Mutations in a helical minibinder against a thioredoxin-dependent peroxiredoxin

The binder covers an acidic surface on a thioredoxin-dependent peroxiredoxin from Prolixibacteraceae, formed by a glutamate-rich helix, the loop that follows it and neighbouring loop and strand residues. All structures and outcomes here are computed: each mutant is judged from a predicted model of the complex, with no laboratory measurement.

Target sequence: MKTIITILLAIIFVPAFSQPHANVKTGDKIIDFTAQLIDGSEVPMNKLYNESPLVLIVLRGWPEYQCPVCTRQVGEFVSEADQFKKYGAKILMIYPGPSEVLQEKAEEFAEDFTFPEGFYFALDQNYSMINKYGLRWDAPKETAYPSTFVVDKAGKVRFAKVSSSHGGRADVEEVVAALKEL

Starting binder, 65 residues: SPFAAMMLRFLRSLPPDERREAIRAFRRAVEEARRRGLNNDEEFRRFMFQARLKFRKFLRRRRAQ

Folding the sequences together gives this model.
Amino acid sequence: MKTIITILLAIIFVPAFSQPHANVKTGDKIIDFTAQLIDGSEVPMNKLYNESPLVLIVLRGWPEYQCPVCTRQVGEFVSEADQFKKYGAKILMIYPGPSEVLQEKAEEFAEDFTFPEGFYFALDQNYSMINKYGLRWDAPKETAYPSTFVVDKAGKVRFAKVSSSHGGRADVEEVVAALKEL
Amino acid sequence: SPFAAMMLRFLRSLPPDERREAIRAFRRAVEEARRRGLNNDEEFRRFMFQARLKFRKFLRRRRAQ
């Protein structure tokens, strides 16, 4: 009986959960890419952060439905645009998904917003950017681990929050606090 | 330009009556952009693309009634 209990206790030890890992963390140089904007134009990352702090927001994008948490998150950031303007910050939002439908679904998502000056909305076709960042949540009906990075004018990450769920995202207050410390 | 091509594809995707409505809405948006002095390409594209999104929302809401 004691031997069986001892064996059972040893068997209950479960390996640590798989955790999402970004390929970039606080203190690192941001991984550069060219953002594919929803309007069809392109902008290199360094043109966004060279003259202004940059808030990089990785959304879930199109996991085969419009994500309500993404809608609330984008709405909250848009509604607080004056706070980001106070710090001269630009906001880049990334909408990942399969390239076949992504333009149409991103436009459906974006219809409900009027993006202020300094806000950029980009498509991540076939998960190219989130794969580069190590943010691909490769499971059925998943896309990216939602993430937020604050990047200074030298391209250095000063804040990073990577969620292991559909929630747990940085809010406006966390981002503004990071911008204040630049 | 890729932006101009994308806008033309949008217009061609609409039924004729909605296409005419879209053209009128975009013409008004061009006039407003000029009144605001949006003379660099980035500002102009962003303003015009937001006008397209507002028009899509208008059509979606009308079709849902």

In the starting model, the binder's third helix supplies most of the contacts. Its R52, R56, K57 and R60 form salt bridges along the target helix, which presents E104, E107, E111 and D112. Binder F49 lies against target I38, D39 and E107, and binder L53 against target E107 and A110. Binder R45 pairs with target D39, and binder E42 hydrogen bonds to target Y120. From the first helix, binder F3 and M6 also touch target D39.

Every mutation is in the binder. Each mutant is built on and compared with the current lead, which is initially the starting design.

1. E42I is predicted to leave binding about the same. The glutamate's hydrogen bond to target Y120 gives way to isoleucine packing against target Y120 and V43, while binder E43 takes over the hydrogen bond. Binder R46 gains a backbone hydrogen bond with target D39, and binder Q50 meets target F115. However, the salt bridges from binder R45 to target D39 and from binder R56 to target E111 disappear. Gains and losses may cancel, and the starting design remains the current lead.

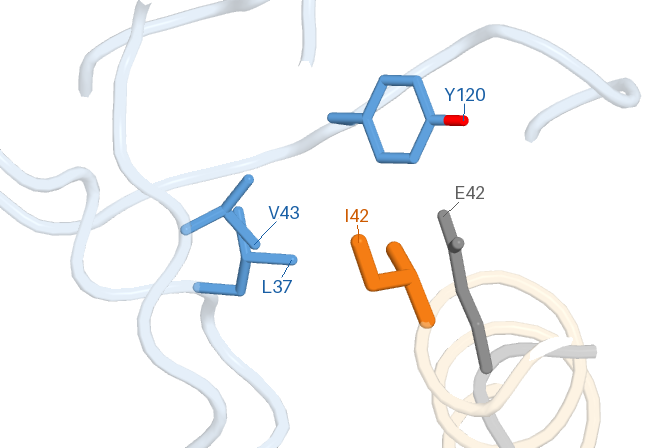
E42I beside target L37, V43 and Y120, with the old side chain in gray, the new one in orange and target residues in blue. Only one of the repeated predictions is pictured each time, with dashes for its possible hydrogen bonds; some don't hold up in repeat predictions, and the text doesn't count them.

2. E43K and K57R, made together, are predicted to strengthen binding. Binder E43 has no consistent contact with the target, whereas K43 forms a salt bridge with target E117, a pairing that suits this acidic loop. At position 57, lysine packs against target E111 and forms a salt bridge with D112; arginine packs against both in this model. Binder L53 also gains contact with target E111. Neither mutation is tested alone, so the credit cannot be divided. Both carry forward in the new current lead.

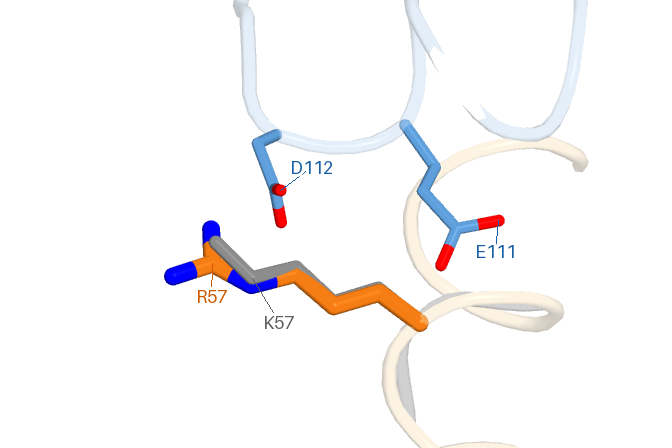
K57R with target E111 and D112.

3. R57A is predicted to weaken binding. Alanine still touches target E111 but no longer reaches D112, and a new contact between binder M6 and target G40 does not make up the difference. Losing both length and positive charge beside these acidic residues is the likely cost. R57 stays.

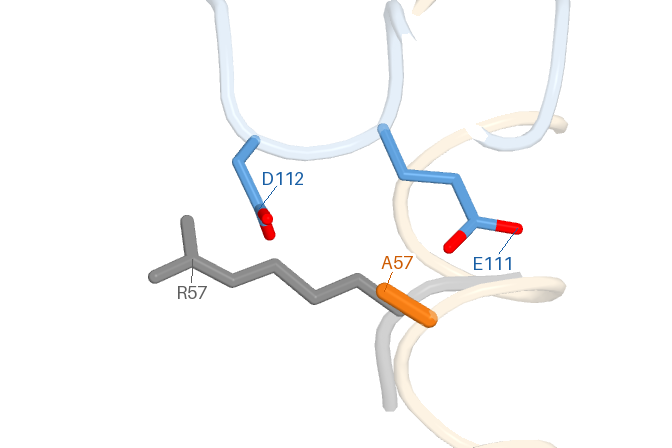
R57A with target E111 and D112.

4. With R57Y, predicted binding weakens. Like alanine, tyrosine keeps the contact with target E111 and loses the one with D112. Since a large neutral residue also falls short of arginine, the position seems to need positive charge or flexible reach rather than bulk alone. The current lead is unchanged.

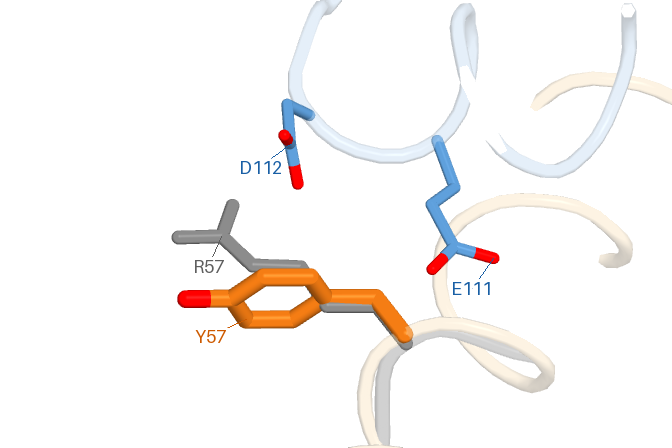
R57Y with target E111 and D112.

5. M6L, in the first helix, is predicted to strengthen binding. Leucine retains methionine's contact with target D39 and adds one with Q103, while binder P2 comes to rest against target G40. The branched, less flexible side chain may seat this helix more snugly between the target's loop and helix. This mutant becomes the current lead, carrying M6L, E43K and K57R.

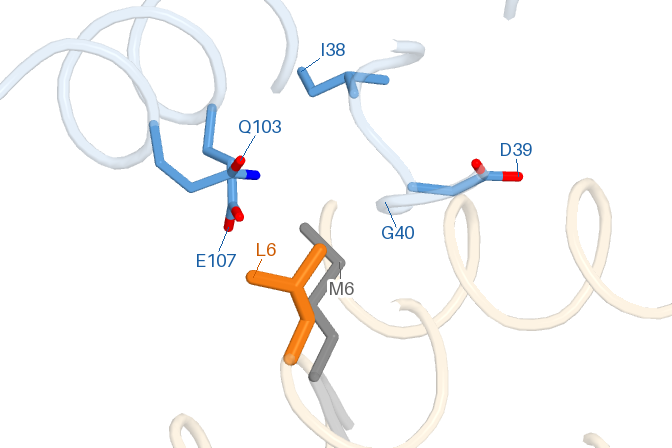
M6L with target I38, D39, G40, Q103 and E107.

6. For Q50N, the prediction is weaker binding. The glutamine only grazes target F113, T114 and F115. The shorter asparagine packs against T114 and hydrogen bonds to the backbone of F115, and new contacts appear from binder R46 to target E117 and from binder L53 to target F115. These added contacts do not explain the decline. Q50 is retained.

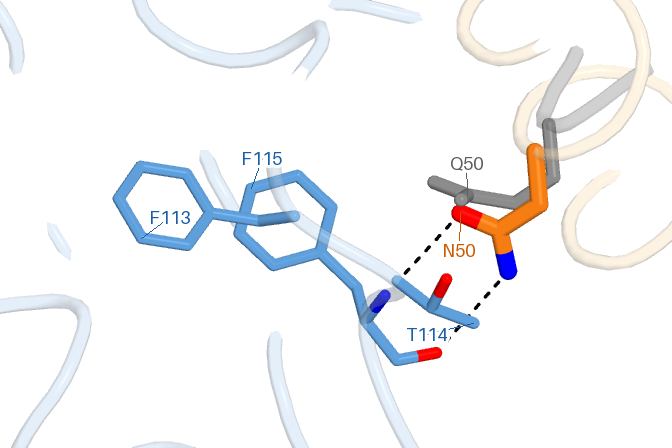
Q50N with target F113, T114 and F115.

7. R45H is predicted to weaken binding. In the current lead, binder R45 makes only glancing contact with target D39 and S41, and histidine does the same. The visible losses lie elsewhere: binder L6 leaves target D39, and binder R57 no longer packs against target E111. Arginine's charge may help position the binder on this acidic surface even without a firm salt bridge. The mutation is dropped.

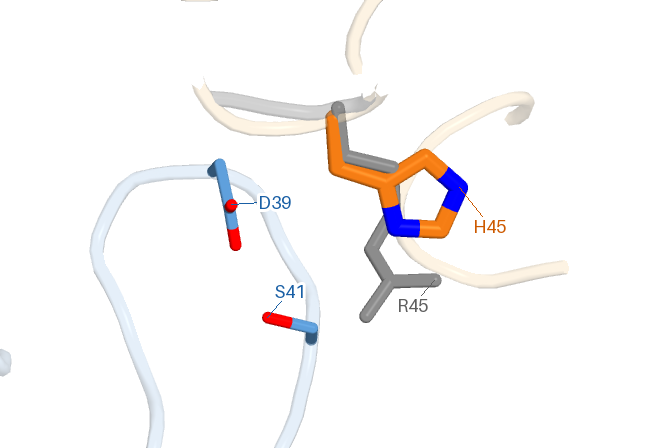
R45H with target D39 and S41.

8. L53H produces a large drop in predicted binding. Leucine sits in the middle of the third helix's contact face, against target E107, A110 and E111. With histidine, the binder cannot be placed reliably, so no new contacts can be described. A rigid, polar ring probably fits poorly on the nonpolar patch formed by the alanine and the glutamate stems. L53 remains.

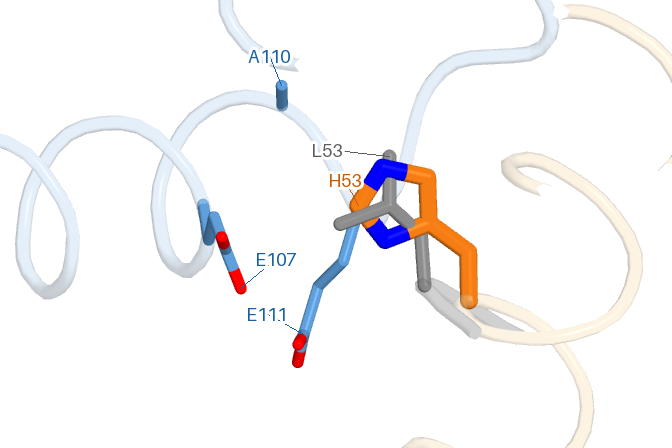
L53H with target E107, A110 and E111.

9. F3Y, in the first helix, is predicted to weaken binding. Phenylalanine lies against target D39, but tyrosine scarcely reaches it, although binder Q50 gains contact with target T114. The added hydroxyl may displace the ring without finding a useful partner. The current lead keeps F3.

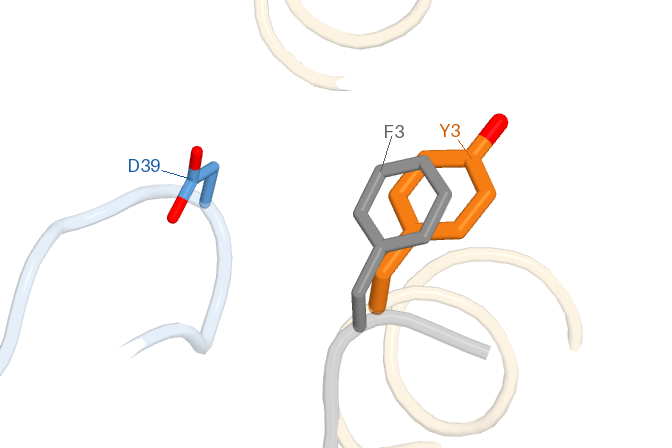
F3Y with target D39.

10. R56M is predicted to weaken binding greatly. The arginine forms salt bridges with target E104, E107 and E111 and also packs against E107. Methionine holds no lasting contact with the target. It is long and flexible but uncharged, which suggests that this glutamate cluster depends on arginine's positively charged, hydrogen-bonding head group. R56 is kept.

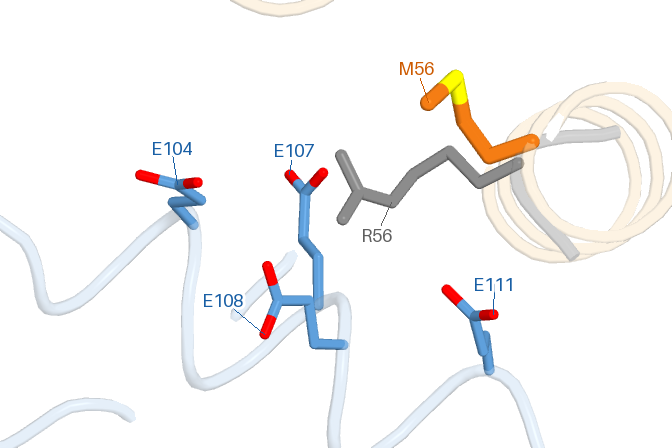
R56M with target E104, E107, E108 and E111.

11. With R56P, predicted binding falls sharply. The mutant yields no dependable model of the complex. Like methionine, proline cannot replace the salt bridges to the target's glutamates. It also lacks the backbone NH needed for helical hydrogen bonding and may distort the main binding helix. The current lead stands.

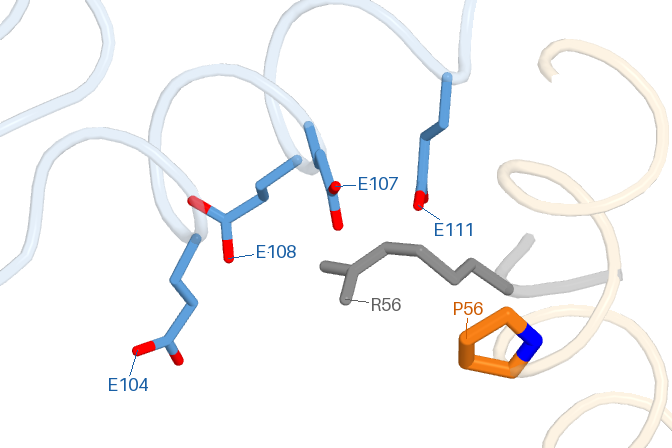
R56P with target E104, E107, E108 and E111.

12. R46W and F49H, made together, are predicted to weaken binding severely. In the current lead, binder R46 hydrogen bonds to the backbone of target F115, P116 and F119, while binder F49 packs against target I38, D39 and E107. The mutant's position on the target is uncertain. Tryptophan is unlikely to reproduce arginine's hydrogen bonds, and histidine is smaller and more polar than phenylalanine, so either mutation or both could be responsible. Neither carries forward.

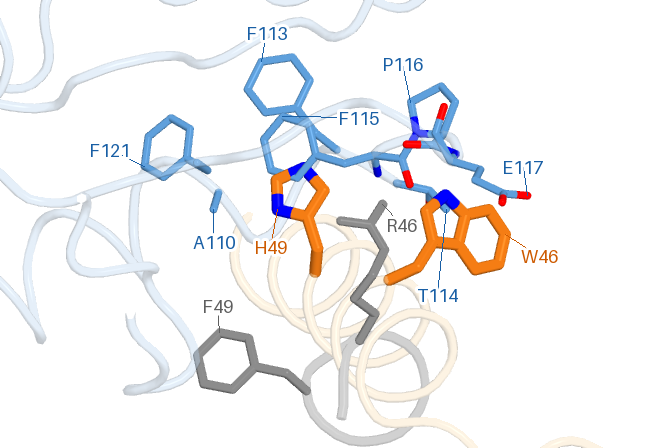
R46W and F49H, laid onto the earlier design's pose, with target A110, F113, T114, F115, P116, E117 and F121.

13. R57D leads to much weaker predicted binding. In the current lead, the arginine packs against target E111, hydrogen bonds to its backbone and forms a salt bridge with D112. Aspartate still touches E111 but places negative charge close to both acidic residues, and binder R56 loses its salt bridge to target E104. Repulsion plausibly explains why this mutation costs more than the neutral alanine or tyrosine did. R57 is retained.

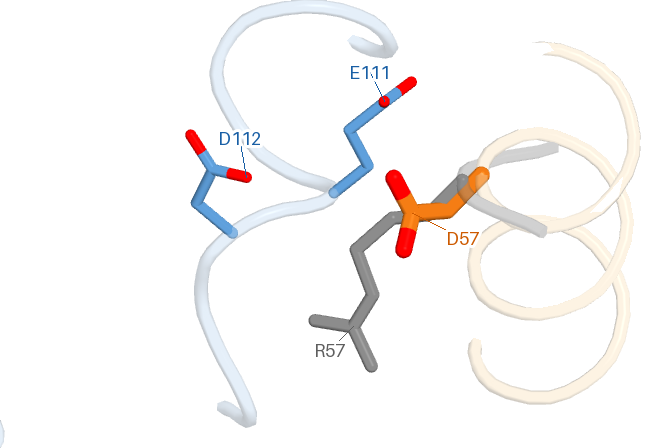
R57D with target E111 and D112.

14. L53M is predicted to have little effect on binding. Methionine keeps leucine's contacts with target E107 and E111 but not with A110. Binder F49 loses contact with target E107, while binder R45 and Q50 settle against target S41 and T114, respectively. Set beside the histidine result, this suggests that the site accepts a flexible nonpolar side chain far more readily than a polar ring. With no gain, the current lead keeps leucine.

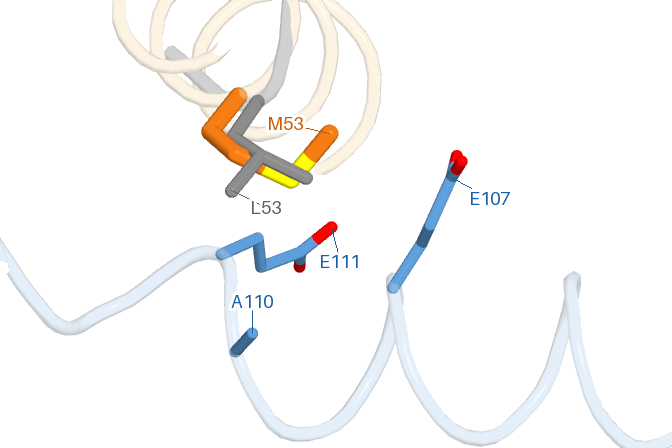
L53M with target E107, A110 and E111.

15. R52K is predicted to strengthen binding. Arginine and lysine both form a salt bridge with target E107, so the contacts do not account for the improvement. The slimmer lysine may fit more easily beside binder R56, which engages the same glutamate. The mutation is carried forward.

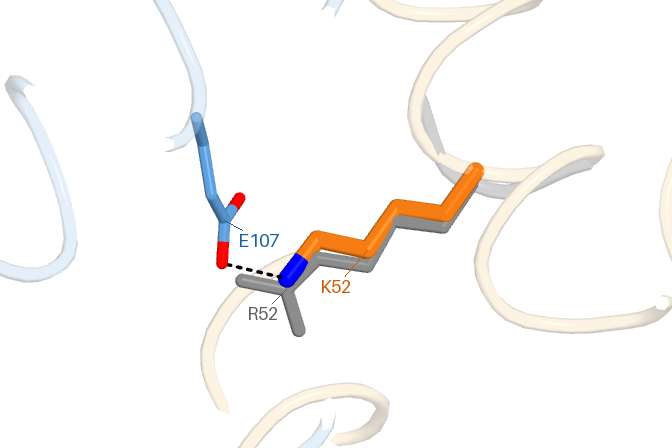
R52K with target E107.

The best design overall combines M6L, E43K, R52K and K57R. It is predicted to bind far more strongly than the starting design, and its interface is modelled with confidence.

Final binder: SPFAALMLRFLRSLPPDERREAIRAFRRAVEEARRRGLNNDEKFRRFMFQAKLKFRRFLRRRRAQ

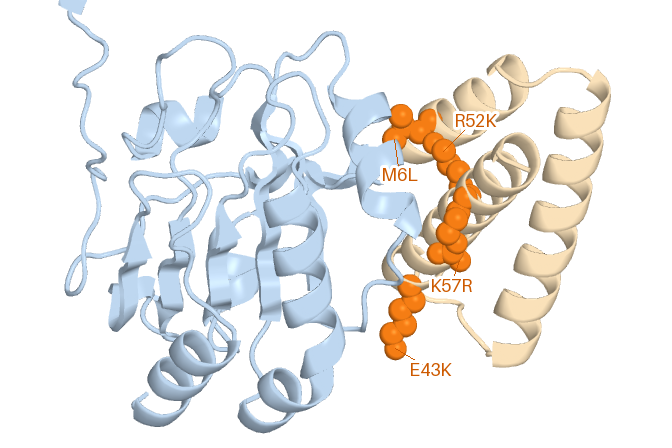
The final complex, with the target in pale blue, the binder in pale orange and side chains that differ from the start as orange spheres.

For this target, the predictions favor a helix that presents positive side chains to the acidic row of E104, E107, E111 and D112. Binder R56 is central, bridging target E104, E107 and E111. Lysine is preferred at binder position 52, opposite target E107, and arginine does better than alanine, tyrosine or aspartate at position 57, against target E111. Binder R60, which is not varied, pairs with target E111 and D112 in the final model.

Beside these charges, the predictions favor nonpolar packing: leucine or methionine at binder position 53, leucine at 6 against target D39 and Q103, and phenylalanine at 3. Binder F49 against target I38 and binder R46 on the backbone of target P116 and F119 are worth keeping, although they are tested only together. Binder K43 enters only alongside R57, and its salt bridge is not among the final contacts, so its own contribution is uncertain.

The main things to avoid are negative charge at binder position 57, loss of the arginine at 56, especially to proline, and a polar ring at 53. Weaker predicted binding also follows Q50N and R45H, so even lightly touching positions cannot be assumed free to change.